A tyrosine stands out on the helical surface of the bacterial flagellar protein FliJ, its ring offering both a nonpolar face and a hydroxyl group to a partner. The site around it was the target for a 65-residue minibinder made of two helices joined by an acidic loop.

Target sequence: MTNWNVLVQREQIARDREGKKLGELMNRRSEYSELRIKTRAILTQYEEQLKEAHSQPRLIADTHLYRVSIGQMRNALEQLDGQIYRLNDQINRTRSVLGQIECERQKYQLLVEQEEAARRIEAARDDARILDDFSTQRFNQHH

Starting binder sequence: MSLKKLLKMMKELFKILKKIIKRDDDDDDDDDETKEDLKYLMKSFKKFGKEVKRRIKKEEKEEKK

Predicted structure:
């Protein structure tokens, strides 16, 4: 007499929670990835400007500003790479948990369907038994 | 590559930085080293952007002389 519908509902709530978590992680990964791409593009441009500044004596004072910014962009790129790696790990773990939840939900859903089928068979047998008893009662009264 | 083009690229990056830093507090952690590095980068870009703007205006004035 286990209420499998309660277990199906429990797994549905867990699936929704983990699905929302997965969506948030993927959005954050997308934003960090976009930031990484644009930061690298600017880093490349700064490195080219630094090469031009080295070839032009009038621009030597500007090289300090480019070097400071290049260093900060390189540090940011390292942090973004690490964060994207950690997000990928979290995404993979959340996908695995979702797979486990869906397996349990399908198991419980099958048990619900088996109980419903069994109840329909027993109800049909009860209806046939009632019709037989009614027919027998009428026959016995008129014999 | 012109300084105006570089400034446009920096402004676009700044928009993304603002979005990430201002993300909903439910996901934020004050101990997140990545968040602190991004805030520092944003401050640095503000300083550098002002210097690039000054240089663009200075070059425009020198051309008019």
């Amino acid at each position: 007499m286990t209420n499998w519908n309660v277990l199906v509902q429990r797994e549905q709530i867990a699936r929704d929670r983990e699905g929302k978590k997965l969506g948030e992680l993927m959005n954050r990964r997308s934003e960090y990835s976009e930031l990484r791409i644009k930061t690298r593009a600017i880093l490349t441009q700064y490195e080219e400007q630094l090469k031009e500044a080295h070839s032009q004596p009038r621009l030597i004072a500007d090289t300090h500003l480019y070097r400071v910014s290049i260093g900060q962009m390189r540090n940011a790129l390292e942090q973004l790479d690490g964060q994207i790696y950690r997000l990928n790990d979290q995404i993979n773990r959340t996908r695995s948990v979702l797979g486990q939840i869906e397996c349990e939900r399908q198991k419980y859903q099958l048990l619900v369907e088996q109980e419903e089928a069994a109840r329909r068979i027993e109800a049909a047998r009860d209806d046939a038994r009632i019709l037989d008893d009614f027919s027998t009662q009428r026959f016995n009264q008129h014999h | 590559m012109s300084l105006k083009k570089l400034l446009k690229m920096m402004k676009e990056l700044f928009k993304i930085l603002k979005k990430i830093i201002k993300r909903d507090d439910d996901d934020d952690d004050d101990d997140d080293e990545t968040k602190e590095d991004l805030k520092y980068l944003m401050k640095s870009f503000k300083k550098f952007g002002k210097e690039v703007k000054r240089r663009i205006k200075k070059e425009e004035k020198e051309e008019k002389k």

All structures here were computed rather than measured, so every effect on binding is a prediction.

At the start, that tyrosine, FliJ Tyr46, met binder Leu6 and Phe48. The binder's first helix ran along the target from Tyr46 toward Glu31, while its second reached from Gln79 to Asp62. Each variant was made from, and compared with, the best design so far, called the parent.

## Variant 1: Ser2→Lys

Binder Ser2, at the tip of the first helix, had no lasting contact with the target. With Ser2→Lys, binding was predicted to be far better. The lysine lay against FliJ Gln49 and formed a salt bridge with Glu52, while binder Leu41 gained contact with FliJ Gln79. The long, positive side chain probably reached a carboxylate that serine could not. This variant became the parent.

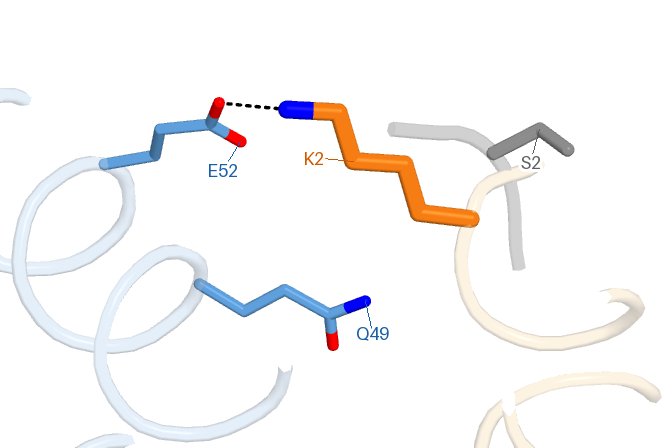
Ser2→Lys, with the old side chain in gray, the new one in orange, and target Gln49 and Glu52 in blue. These views use one predicted model apiece and draw its polar contacts as dashes; some don't hold up in repeat predictions, and the text doesn't count them.

## Variant 2: Leu41→Asp

Leu41, in the binder's second helix, rested on FliJ Ala76, Gln79 and Leu80. As a result of Leu41→Asp, much predicted affinity was lost. The binder could no longer be placed reliably, plausibly because a charged group is costly to bury against a largely nonpolar patch.

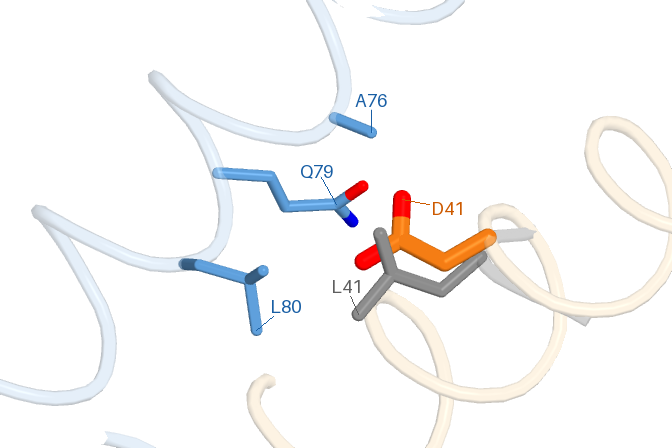
Leu41→Asp, laid onto the parent's pose, beside target Ala76, Gln79 and Leu80.

## Variant 3: Ile20→Gln

Binder Ile20, late in the first helix, sat against FliJ Glu31 and Tyr32. The modelled affinity conferred by Ile20→Gln trailed the parent's by a wide margin. No dependable binding mode emerged. A polar amide was probably a poor substitute for branched hydrocarbon beside the tyrosine ring.

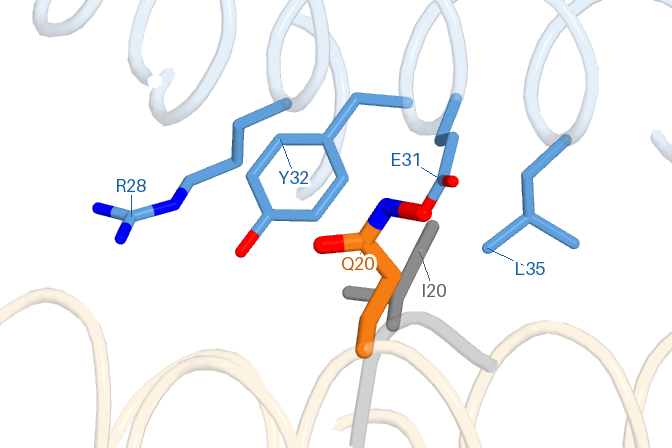
Ile20→Gln near target Arg28, Glu31, Tyr32 and Leu35.

## Variant 4: Leu3→Lys

Leu3, near the binder's amino terminus, leaned on FliJ Gln49. Put simply, Leu3→Lys was predicted to make the binder hold less tightly. The lysine only grazed Gln49, suggesting that some useful packing had been given up.

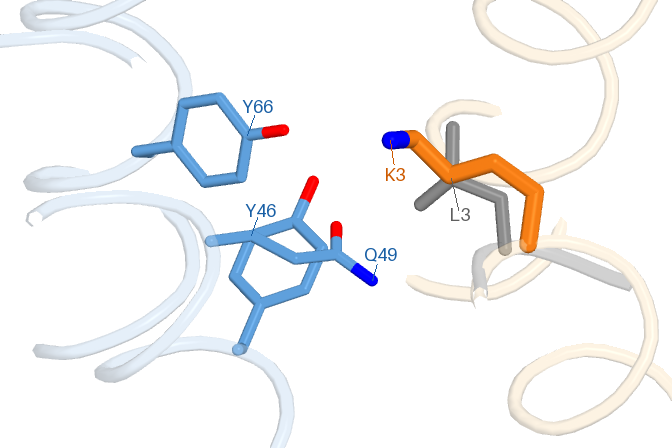
Leu3→Lys near target Tyr46, Gln49 and Tyr66.

## Variant 5: Arg23→Lys

Binder Arg23, toward the end of the first helix, formed a salt bridge with FliJ Glu31. The computed effect of Arg23→Lys was a large reduction in target engagement, and the binder's placement became uncertain. Because the charge was conserved, arginine's reach or hydrogen-bonding geometry may have mattered in this parent.

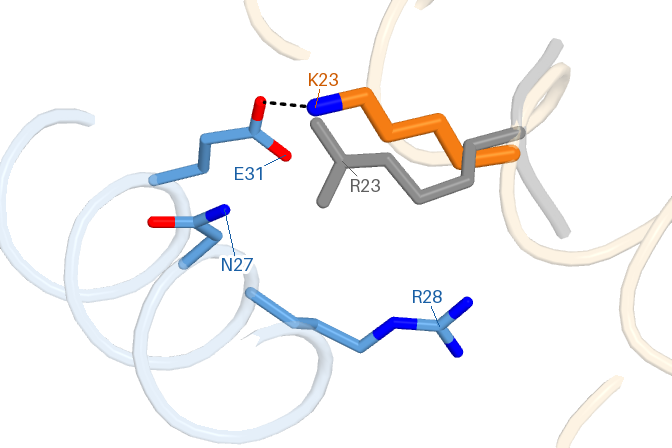
Arg23→Lys beside target Asn27, Arg28 and Glu31.

## Variant 6: Arg55→Leu

In the second helix, binder Arg55 hydrogen-bonded to FliJ Tyr46 and lay against Tyr66. When Arg55→Leu was made, binding was expected to be far poorer. No convincing complex was obtained. Leucine is shorter and has no side-chain donor, which probably left it ill suited to these tyrosines and the nearby target Asp62.

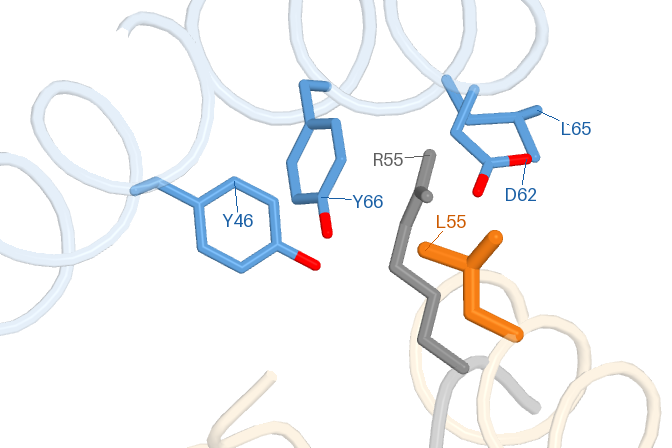
Arg55→Leu among target Tyr46, Asp62, Leu65 and Tyr66.

## Variant 7: Ile16→Ser and Ile20→Gln

Binder Ile16 touched FliJ Glu34, Leu35 and Lys38, while binder Ile20, one turn along, touched Glu31 and Tyr32. As a result of Ile16→Ser and Ile20→Gln, predicted affinity fell steeply. The model gave no trustworthy arrangement. Since the glutamine alone had already caused a large loss, the pair revealed little about the serine.

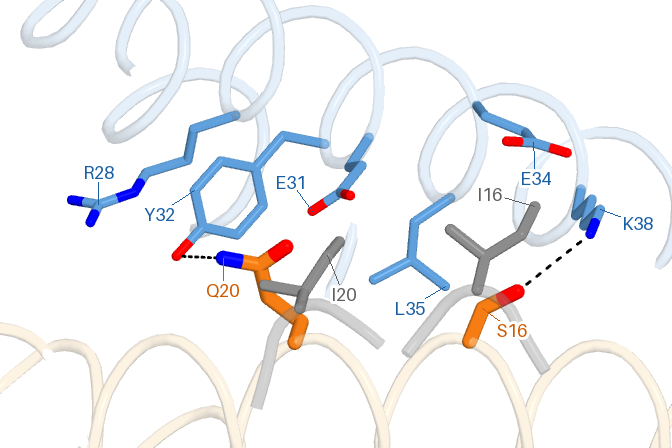
Ile16→Ser and Ile20→Gln along target Glu31, Tyr32, Glu34, Leu35 and Lys38.

## Variant 8: Glu51→Ala

Binder Glu51, in the second helix, only brushed FliJ Tyr46, Leu65 and Ser69. The computed affinity conferred by Glu51→Ala fell short of the parent's. Alanine kept just a faint contact with Ser69. Such marginal contacts did not explain the loss.

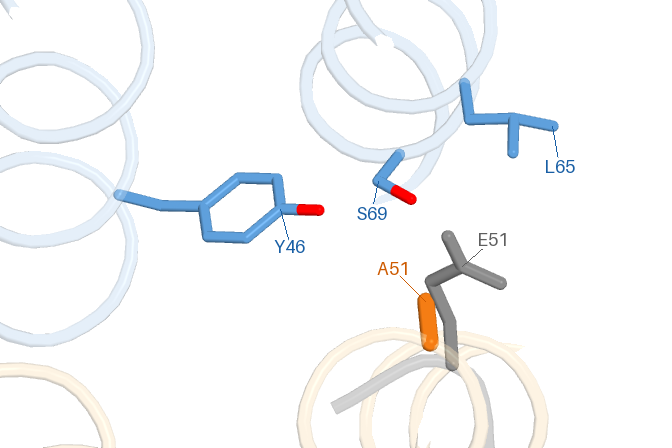
Glu51→Ala near target Tyr46, Leu65 and Ser69.

## Variant 9: Leu3→Lys and Arg23→Lys

At opposite ends of the first helix, binder Leu3 met FliJ Gln49 and binder Arg23 paired with Glu31. In short, Leu3→Lys with Arg23→Lys was predicted to loosen binding greatly. Lys3 scarcely reached Gln49, and binder Asp37 lost its hydrogen bond to FliJ Gln79. Lys23, however, lay against Glu31 and kept the salt bridge, so a broken charge pair was not the explanation. Each change had also been unfavorable alone.

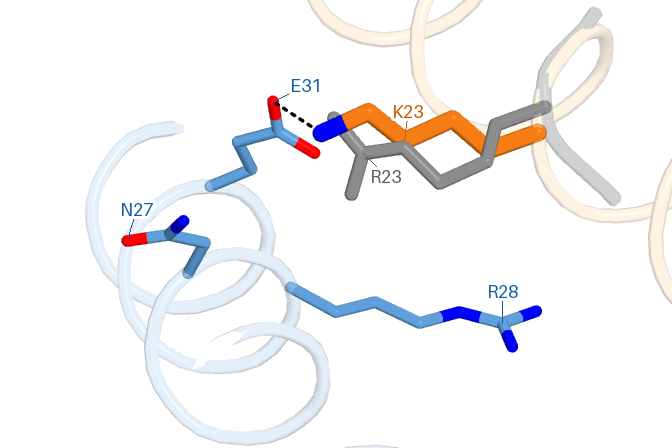
Arg23→Lys with target Asn27, Arg28 and Glu31.

## Variant 10: Ile16→Ser

Ile16→Ser was next made alone, replacing the binder side chain that lay across FliJ Glu34, Leu35 and Lys38. Modelled target engagement was comparable to the parent's. The serine hydrogen-bonded to Lys38, which lost its salt bridge to binder Glu12. At this partly polar spot, the new bond may have offset what was lost. The change was not carried forward.

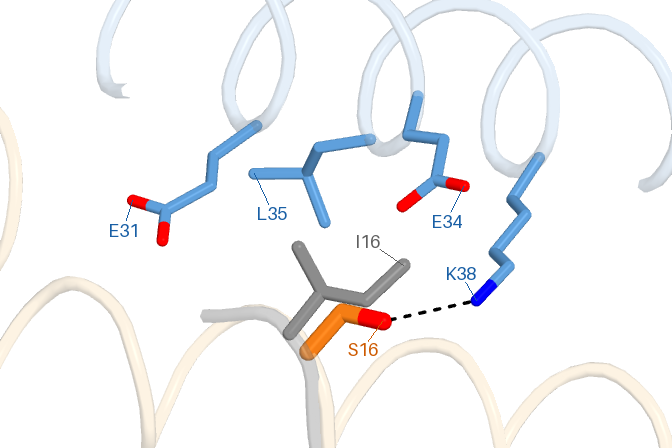
Ile16→Ser beside target Glu31, Glu34, Leu35 and Lys38.

## Variant 11: Leu3→Lys and Met10→Leu

In the first helix, binder Leu3 contacted FliJ Gln49 and binder Met10 rested on Ile42. With Leu3→Lys and Met10→Leu, binding was predicted to be better. Lys3 made no persistent contact, and Leu10 stayed on Ile42. Binder Ile16, Ile20 and Leu38 gained contacts with FliJ Glu31, Leu35 and Gln83, respectively, while binder Leu6 left FliJ Tyr46 and binder Leu13 left Leu35 and Lys38.

Because Leu3→Lys alone had been unfavorable in the same parent, the gain pointed to Met10→Leu, at least alongside Lys3. The compact, less flexible leucine may have seated the helix differently. This variant became the parent, with both changes kept.

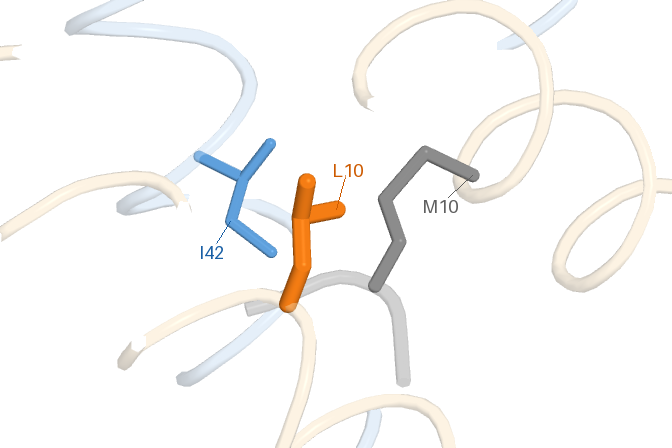
Met10→Leu against target Ile42.

## Variant 12: Ile20→Gln and Arg55→Leu

Binder Ile20 now touched FliJ Glu31, Tyr32 and Leu35. Binder Arg55 lay against FliJ Tyr46 and Tyr66, hydrogen-bonded to the latter and formed a salt bridge with Asp62. As a result of Ile20→Gln and Arg55→Leu, a great deal of computed affinity was lost. As with either change alone, no reliable complex emerged, suggesting that the new parent still depended on one or both residues.

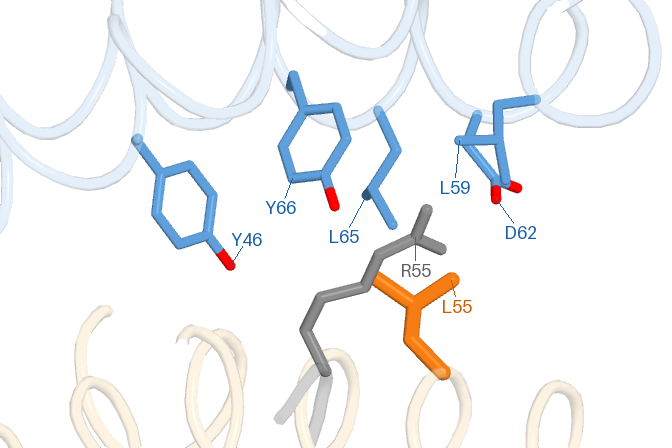
Arg55→Leu among target Tyr46, Leu59, Asp62, Leu65 and Tyr66.

## Variant 13: Phe48→Asn

Binder Phe48, in the second helix, nestled among FliJ Ile42, Leu43, Tyr46 and Met73. The predicted affinity conferred by Phe48→Asn trailed the parent's. Asparagine stayed against Tyr46 and hydrogen-bonded to it and to FliJ Ser69 and Gln72. Among other rearrangements, binder Lys3 paired with FliJ Asp62, and binder Leu6 moved from Ile42 to Tyr46. The new polar bonds apparently did not repay the loss of the ring's nonpolar packing.

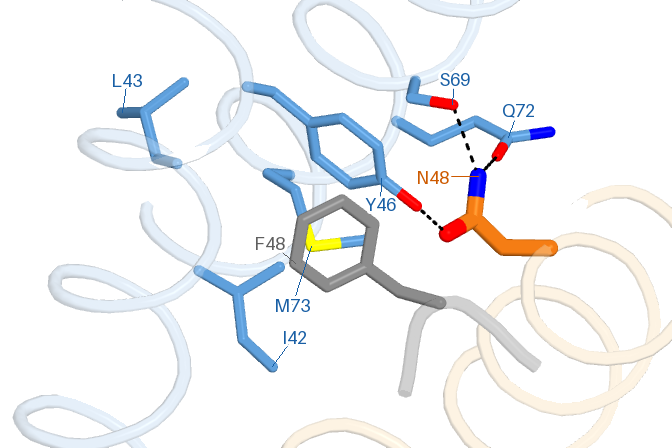
Phe48→Asn among target Ile42, Leu43, Tyr46, Ser69, Gln72 and Met73.

## Variant 14: Phe48→Val and Glu51→Leu

Binder Phe48 occupied that same nonpolar patch, while binder Glu51 skimmed FliJ Tyr46 and Ser69. Put simply, Phe48→Val with Glu51→Leu made the modelled binder stick far less tightly. The binder shifted, with Val48 on FliJ Tyr46, Ser69, Gln72 and Met73, and Leu51 on FliJ Val68. Valine may have been too small to reach target Ile42 and Leu43, although the effects of the two changes could not be separated.

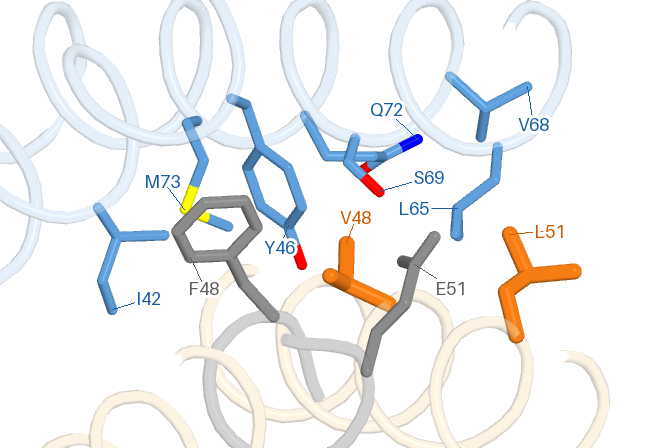
Phe48→Val and Glu51→Leu near target Ile42, Tyr46, Val68, Ser69, Gln72 and Met73.

## Variant 15: Leu10→Trp

Binder Leu10, in the first helix, sat on FliJ Ile42. The predicted effect of Leu10→Trp was sharply reduced engagement. Tryptophan touched FliJ Ile42, Tyr46 and Met73 and hydrogen-bonded to Tyr46. Contacts were traded all along the helix, and the losses included the hydrogen bond from binder Asp24 to FliJ Tyr32. The bulky indole may have disturbed the overall fit even as it touched more of the target.

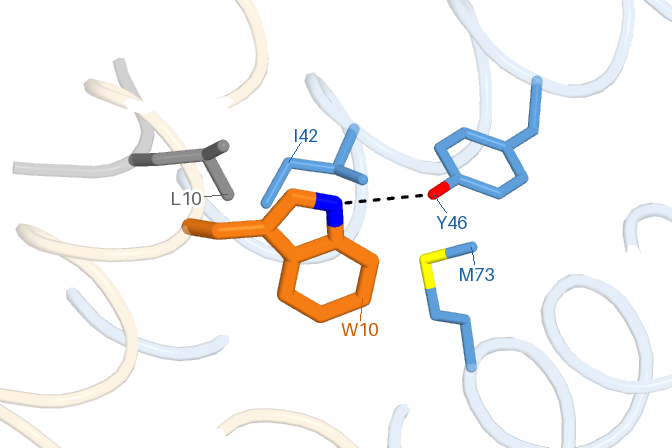
Leu10→Trp beside target Ile42, Tyr46 and Met73.

## Variant 16: Met42→Lys and Phe48→Leu

In the second helix, binder Met42 covered FliJ Tyr32 and Leu35, and binder Phe48 met Ile42, Leu43, Tyr46 and Met73. When Met42→Lys and Phe48→Leu were made, binding was expected to be much poorer. The binder moved on the target, leaving Lys42 without a stable partner and Leu48 against FliJ Ser69 and Gln72. Both positions had lost nonpolar contacts, and either could have contributed.

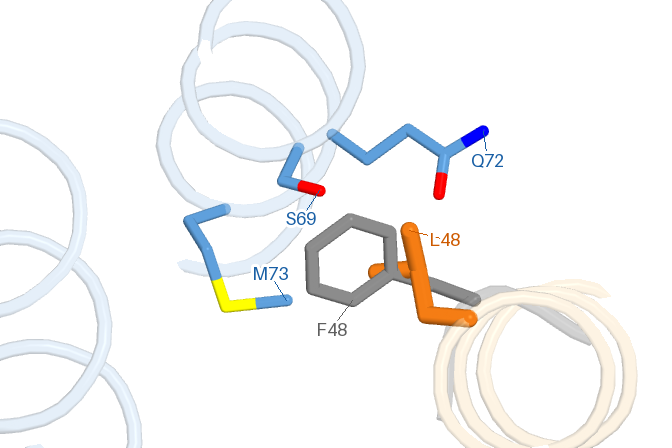
Phe48→Leu, with the parent laid onto the new pose, near target Ser69, Gln72 and Met73.

## Variant 17: Arg23→Lys and Asp28→Gly

Binder Arg23 paired with FliJ Glu31 but lay close to the target's like-charged Arg28. Binder Asp28, in the loop, had no regular contact. As a result of Arg23→Lys and Asp28→Gly, predicted affinity was essentially neither gained nor lost. Lys23 rested on Glu31 and kept the salt bridge, and Gly28 remained unengaged. The contacts did not explain why lysine was tolerated here; either the altered loop or the newer parent might have been responsible. Neither change was kept.

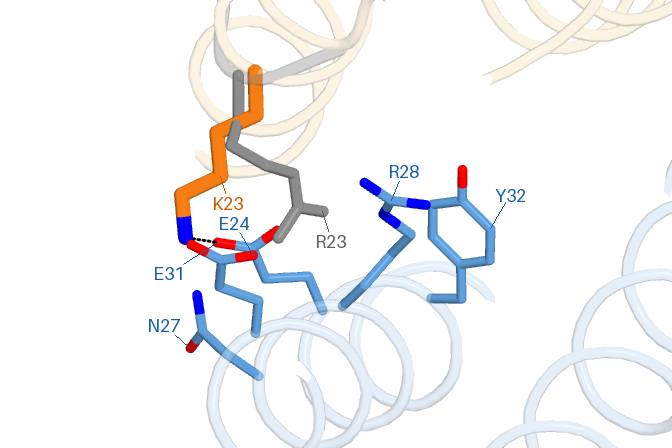
Arg23→Lys near target Glu24, Asn27, Arg28, Glu31 and Tyr32.

## The resulting design

The best design was variant 11, which carried Ser2→Lys, Leu3→Lys and Met10→Leu. It was predicted to bind far better than the starting design, and its interface was modelled with confidence.

Final binder sequence: MKKKKLLKMLKELFKILKKIIKRDDDDDDDDDETKEDLKYLMKSFKKFGKEVKRRIKKEEKEEKK

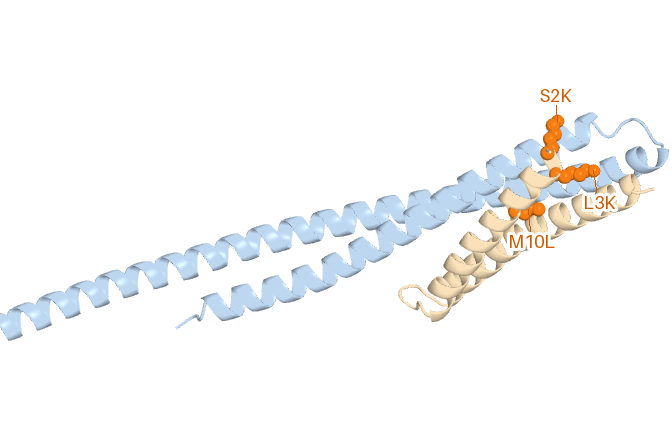
The final complex, with FliJ in pale blue, the binder in pale orange, and the side chains changed from the start as orange spheres.

## What FliJ wants from a binder

The predictions favored a nonpolar core with side chains of fitting size. On the binder, this meant leucine at position 10 against FliJ Ile42, isoleucine at 20 against Tyr32 and Leu35, leucine at 41 against Ala76 and Leu80, and phenylalanine at 48 beside Tyr46 and Met73. Binder Met42 and Phe45 also lay in this core, although neither was changed alone.

Around the core, the predictions favored long, positive binder side chains facing target carboxylates: Lys2 at Glu52, Arg23 at Glu31, and Arg55 at Asp62 and the neighboring tyrosines. Arginine was the safer choice at position 23, where lysine was tolerated in only one setting. Position 16 accepted serine, whereas Glu51 was best retained despite its faint contacts.

The modelled outcomes argued against polar replacements at binder positions 20, 41 and 48, tryptophan at 10 and leucine at 55. Smaller aliphatic residues at 48 also fared poorly, though they were tried only alongside other changes. In the core, added hydrogen bonds did not raise predicted affinity when they came at the expense of a well-fitting nonpolar side chain.